Side-chain replacements in a minibinder for a Paenibacillus carrier domain

The target is a carrier domain-containing protein from Paenibacillus, and the binder has 77 residues. Every structure and binding effect here is a computer prediction, not a measurement.

Target sequence: MDDREQEIRKLLAQLPGGSPHLKNAGMDADLRGYGMDSLLFIHFAVVLEEHFSIEVSPEFLDIDKLYSLQKWREYIDSQDLVC

Starting design: SEYFDIILEAFRKFLEAGSEEKLEILIGVAEEVYDRYKENKNEGFSEEELEDLEELIRLARDYPAEALELVKEIENQ

Predicted structure:
């Protein structure tokens, strides 16, 4: 388990307005079934962009692609060349 | 409200980045939120916040520089 996985999980848990169900989601859980709506998804994306100093591409700013913490971790790993 | 602050922050970041495609995605989400909360004004958005949100949605597509200035103005209130 790496620091990035733990930071992503912590940031999800700290989202304002997130349900208790969402805060306990595992890495492979489909967040769409745990209460992540479009607004919360955008907020999570913004939070992750700032924390990891990345810009999520328009193609991947799509909850149907980045629907779990595992998918987010994979995306961030692919983009984080400087952080 | 926290939801309004979330949307405002997203508009600022996406407008500063200059990505039309990401901005269009955000506008779509903002429209969905506006439609959801316009009938439930006391559940996360004041009338003033909803008016500001509507104006941001209107400006962001065609007048992104003016939308960014509006965001900064709201943030400094």
């Amino acid at each position: 388990m790496d620091d990035r996985e733990q930071e992503i999980r912590k940031l999800l848990a700290q989202l304002p307005g997130g349900s208790p169900h969402l805060k306990n989601a595992g890495m492979d859980a489909d967040l769409r079934g745990y209460g992540m709506d479009s607004l919360l998804f955008i907020h999570f994306a913004v939070v992750l962009e700032e924390h990891f100093s990345i810009e999520v591409s328009p193609e991947f700013l799509d909850i149907d692609k980045l629907y779990s913490l595992q998918k987010w971790r994979e995306y961030i790993d692919s983009q984080d060349l400087v952080c | 409200s926290e939801y309004f602050d979330i949307i405002l922050e997203a508009f600022r970041k996406f407008l500063e980045a200059g990505s039309e495609e990401k901005l269009e995605i955000l506008i779509g989400v903002a429209e969905e939120v506006y439609d959801r909360y316009k009938e439930n004004k006391n559940e996360g958005f004041s009338e003033e916040e909803l008016e500001d949100l509507e104006e941001l949605i209107r400006l962001a597509r065609d007048y992104p520089a003016e939308a960014l200035e509006l965001v900064k103005e709201i943030e400094n209130q």

The binder meets the target with two helices. Helix 1 lays Y3, I6 and I7 against target L39, and F14 against target V46 and L61, while K13 forms a salt bridge with target E50. On helix 2, I25 touches target P58 and L61, V29 touches target S38 and L39, and K22 pairs with target E49 and hydrogen-bonds to the backbone of target V56. Each step makes replacements in the incumbent, the best binder so far.

1. Do L26F and R36E reduce the binder's hold on the target? Result: Yes, the predicted hold is reduced. On helix 2, F26 leans on target I42, which leucine only grazed, while position 36 gives up its faint contact with target D37. Turning a positive charge negative near that aspartate may outweigh the added packing.

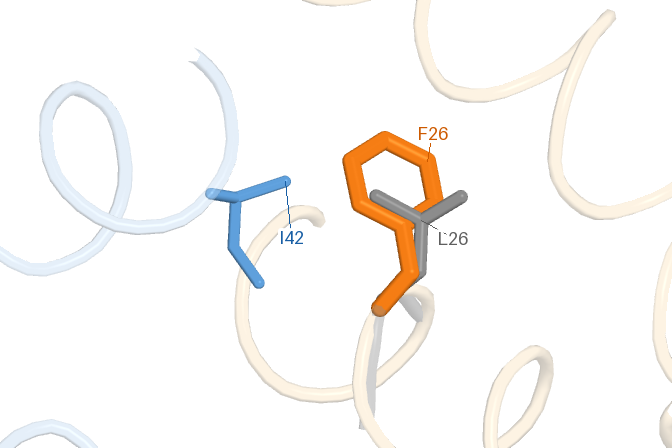
L26F beside target I42, with the old side chain gray, the new one orange and the target blue. Dashes in these pictures mark polar contacts in a single prediction; some don't hold up in repeat predictions, and the text doesn't count them.

2. Does the I6S, L26M variant bind more tightly than the incumbent? Result: No; modelled binding is weaker. S6 hydrogen-bonds to target H43 but loses isoleucine's reach to target P16 and L39. M26, like leucine, only skims target I42, so lost nonpolar contact at position 6 is a plausible cause.

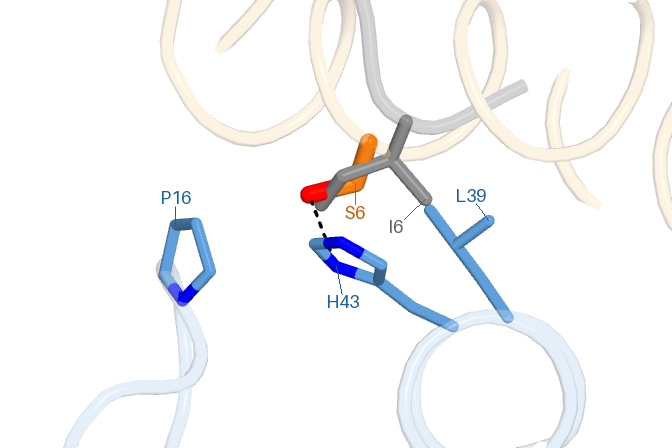
I6S with target P16, L39 and H43.

3. What would you expect E2M and K22N to do to binding? Result: Probably weaken it greatly. The variant has no reliable placement on the target. E2 touched only target P16, whereas K22 supplied a salt bridge, a backbone hydrogen bond and packing, making the short, neutral asparagine the likelier culprit.

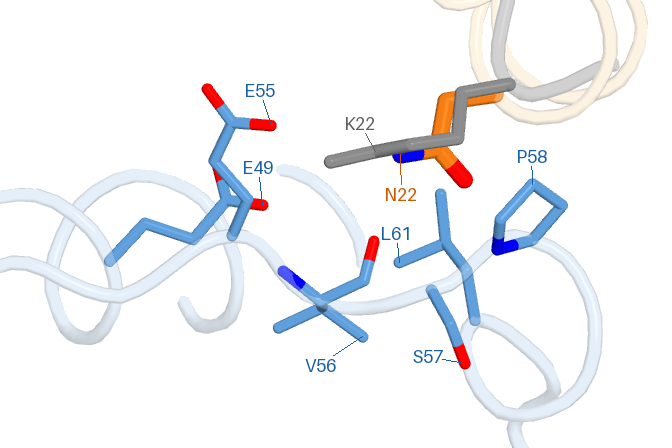
K22N, overlaid on the earlier design's pose, with target E49, V56, P58 and L61.

4. Do E2H and V29Q loosen the hold? Result: Yes, the computed hold is much weaker. H2 keeps target P16 and adds target G17. Q29 hydrogen-bonds to target S38 and reaches I42, but leaves L39. A polar amide may suit this largely nonpolar patch poorly.

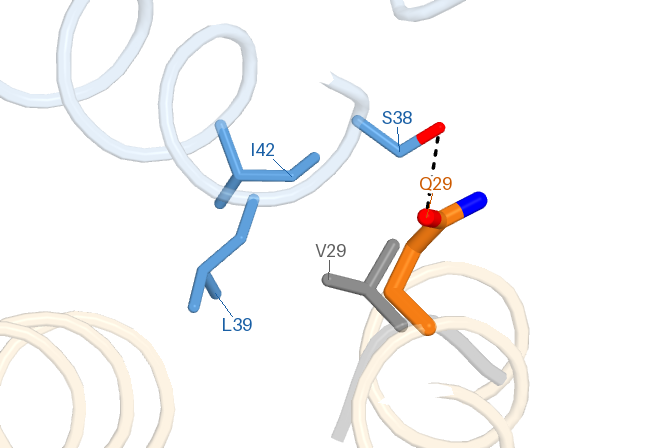
V29Q with target S38, L39 and I42.

5. Does the F14V, I25Y variant bind more tightly? Result: No; predicted binding is far weaker. V14 loses target L61 and scarcely reaches V46. Y25 keeps target L61 but trades P58 for F41 and I42. The new ring apparently cannot make up for the one removed, though either replacement could do harm.

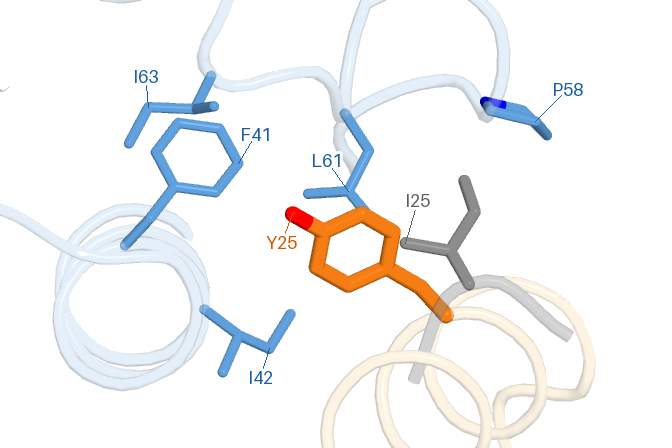
I25Y with target F41, I42, P58 and L61.

6. What should I7L and E9N do to binding? Result: Probably nothing, by prediction. L7 covers target L39 as isoleucine did. N9 removes a negative charge near target E50, but draws back from target V46, and the bridge from binder K13 to E50 disappears. These effects may cancel.

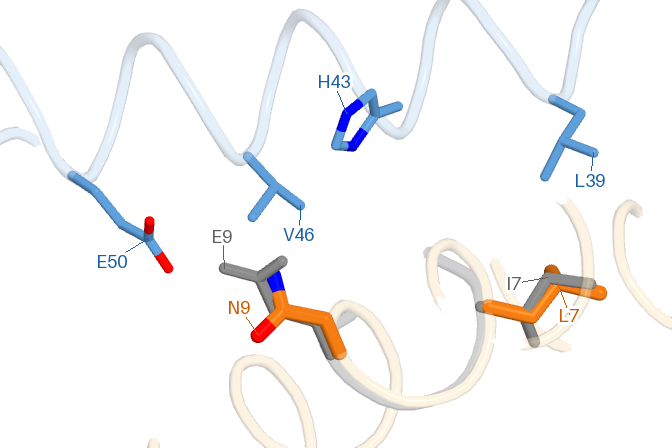
E9N and I7L with target L39, H43, V46 and E50.

7. Do I6L and K22L reduce the hold? Result: Yes, the predicted hold drops sharply, and no dependable complex emerges. L6 preserves the nonpolar character that faced target L39 and H43. L22, however, can offer neither a charge to target E49 nor a side-chain hydrogen bond to target V56, which again casts suspicion on losing the lysine.

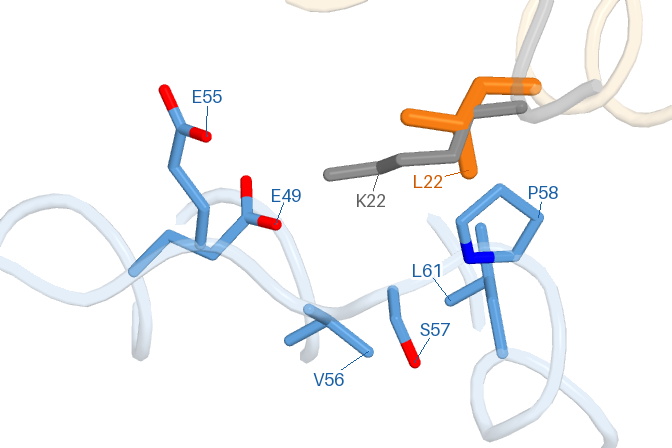
K22L with target E49, V56, P58 and L61.

8. Is the K13E, E21Y variant a tighter binder? Result: No; computed binding is far weaker, with the binding position uncertain. Glutamate replaces the lysine that paired with target E50, plausibly turning attraction into repulsion. The effect of a bulky tyrosine where E21 met target P58 cannot be separated from this.

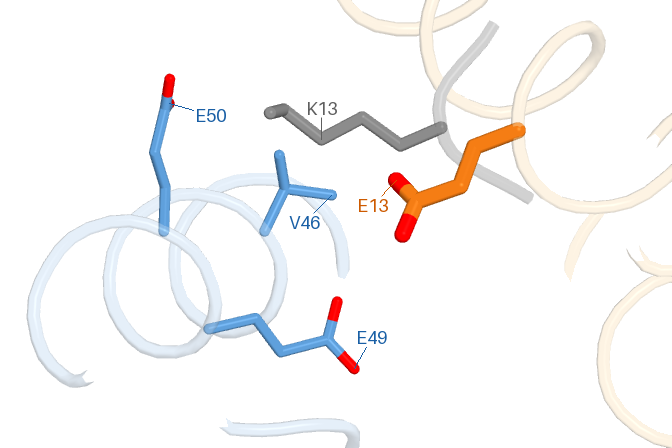
K13E with target V46, E49 and E50.

9. What would you expect from I6H and F14R? Result: Probably much weaker binding, and the model finds no convincing arrangement. I6 lay against target P16, L39 and H43, and F14 against target V46 and L61. Both give way to more polar side chains, which are likely costly to bury.

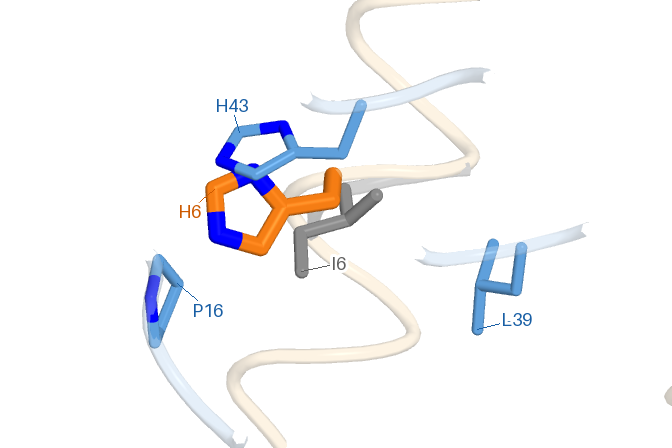
I6H, overlaid on the earlier design's pose, with target P16, L39 and H43.

10. Do Y3R and A10V weaken the hold? Result: No, the predicted hold is about the same. In mid-helix 1, V10 settles against target I42 and H43, where alanine offered little. Meanwhile R3 only brushes target L39, and binder V33 loses that leucine, perhaps offsetting the gain.

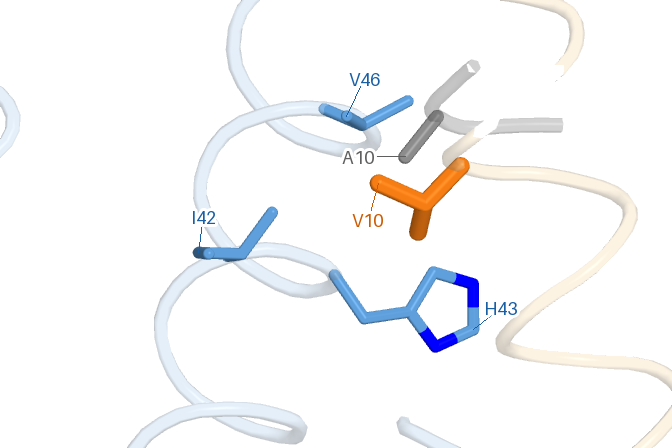
A10V with target I42, H43 and V46.

11. Does the E2M, A10I variant bind more tightly? Result: Yes, it is predicted to, and it becomes the incumbent. M2 keeps the contact with target P16. I10 spans target I42, H43 and V46, although binder I6 lets go of P16 and L39. Filling the space alanine left is the likeliest explanation, but M2 may contribute.

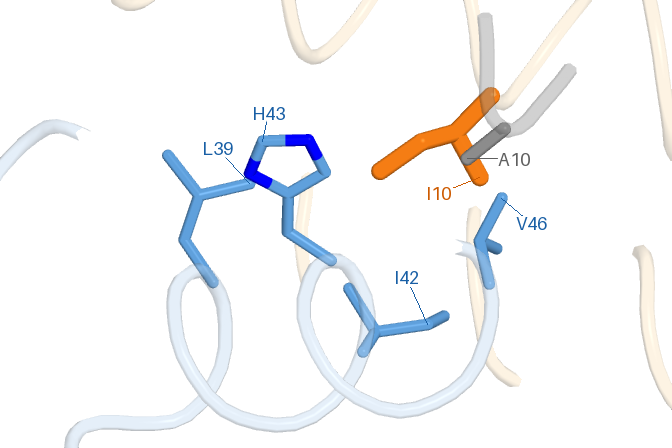
A10I with target L39, I42, H43 and V46.

12. What should I10M and K22M do? Result: Probably weaken binding severely; the modelled placement is unreliable. Flexible methionine may fit target I42, H43 and V46 less snugly than branched isoleucine. At position 22 it has much of lysine's length but no charge for target E49.

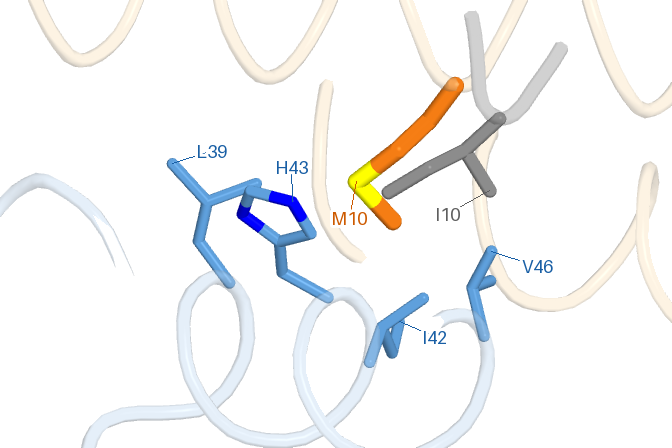
I10M with target L39, I42, H43 and V46.

13. Do Y3P and I7T reduce the hold? Result: No, the computed hold is essentially unaffected, and the incumbent stays. Both smaller residues retreat from target L39, while binder I6 regains it. This end of helix 1 seems tolerant, perhaps because neighbours can cover for each other.

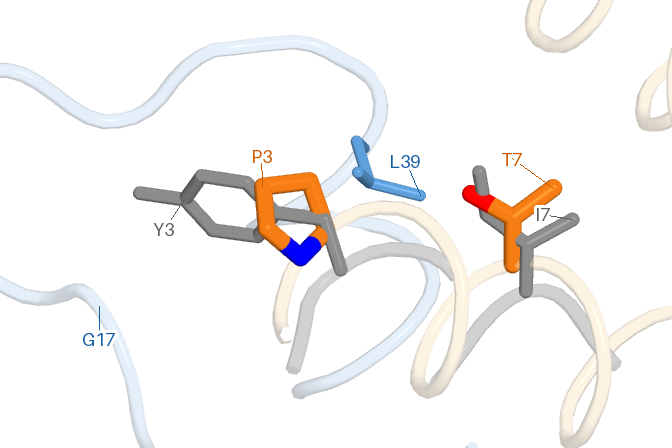
Y3P and I7T with target G17 and L39.

14. Does the Y3E, D5P variant bind more tightly? Result: Yes, predicted binding is tighter, and both replacements join the incumbent. E3 retains target L39 but puts a negative charge near target D37. Position 5 makes no lasting contact before or after, and M2 leaves target P16. Binder K13 gains a salt bridge to target E49, which may help, but the replaced residues' own contacts do not explain the gain.

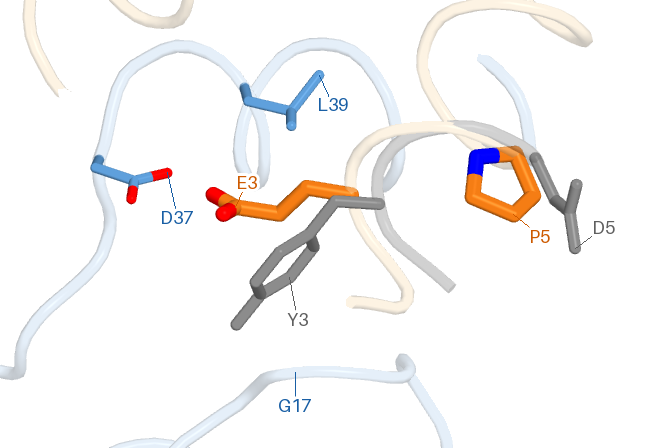
Y3E and D5P with target G17, D37 and L39.

15. What would you expect E9N and K22N to do? Result: Probably weaken binding greatly. N9 drops the like-charge approach to target E50. N22 keeps the hydrogen bond to target V56 and contact with P58, but loses E49 and L61; binder K13 also loses E49. Since the variant carrying E9N in step 6 held level, the missing lysine is the stronger suspect.

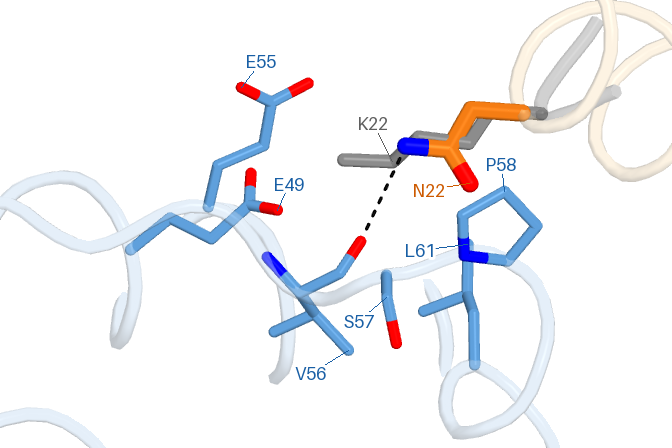
K22N with target E49, V56, P58 and L61.

16. Do A17E and L26F loosen the hold? Result: No, the modelled hold barely changes, so neither is kept. F26 extends leucine's faint touch into packing against target L39 and I42. E17 reaches target E55, where alanine made no contact, but brings its charge near both that glutamate and E49. Binder E32 also loses a hydrogen bond to target S38. Gains and costs may balance.

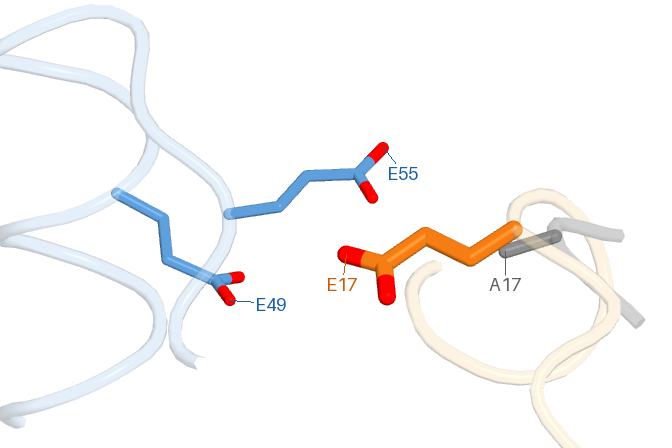
A17E with target E49 and E55.

17. Does the E3R, V29Y variant bind more tightly? Result: No; predicted binding is far weaker. R3 turns the like-charge pairing with target D37 into a salt bridge, but leaves target L39. Y29 keeps target S38 and I42 and also loses L39. As with glutamine, a larger, more polar residue may fit valine's place badly.

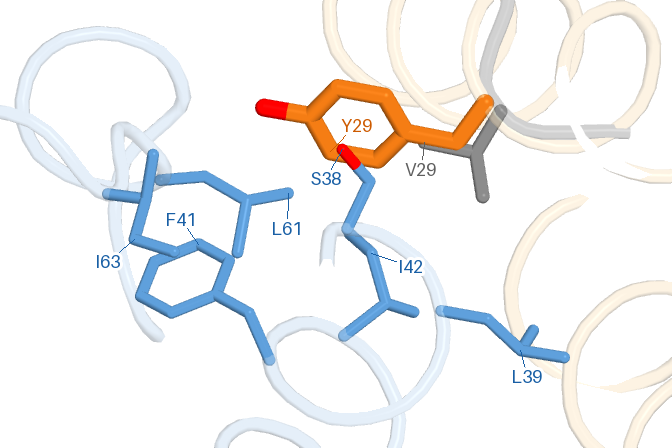
V29Y with target S38, L39, F41 and I42.

The best design overall comes from step 14. It carries E2M, Y3E, D5P and A10I, and is predicted to bind far better than the start, with a confidently modelled interface.

Final design: SMEFPIILEIFRKFLEAGSEEKLEILIGVAEEVYDRYKENKNEGFSEEELEDLEELIRLARDYPAEALELVKEIENQ

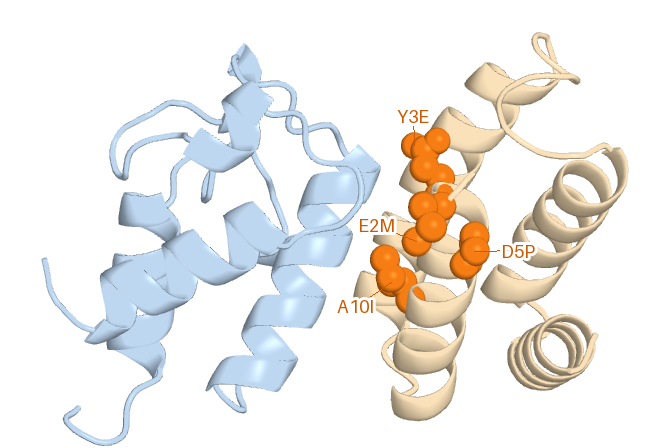
The final complex, with the target pale blue, the binder pale orange and side chains that differ from the start as orange spheres.

What does this target want from a binder? The predictions favor nonpolar cover for target L39, I42, V46 and L61: isoleucine at binder positions 6, 10 and 25, phenylalanine at 14 and compact valine at 29. At the acidic edge formed by target E49 and E50, they favor lysines at binder 13 and 22, the latter also bonding to the target's V56 backbone. Every variant lacking K22 fares far worse. Binder positions 3, 7 and 9 appear more forgiving.

The predictions argue against removing or reversing those positive charges, putting polar residues at 6, 14 or 29, or giving up nonpolar contact for a new hydrogen bond or salt bridge. Because replacements come in pairs, each single-position preference remains an inference.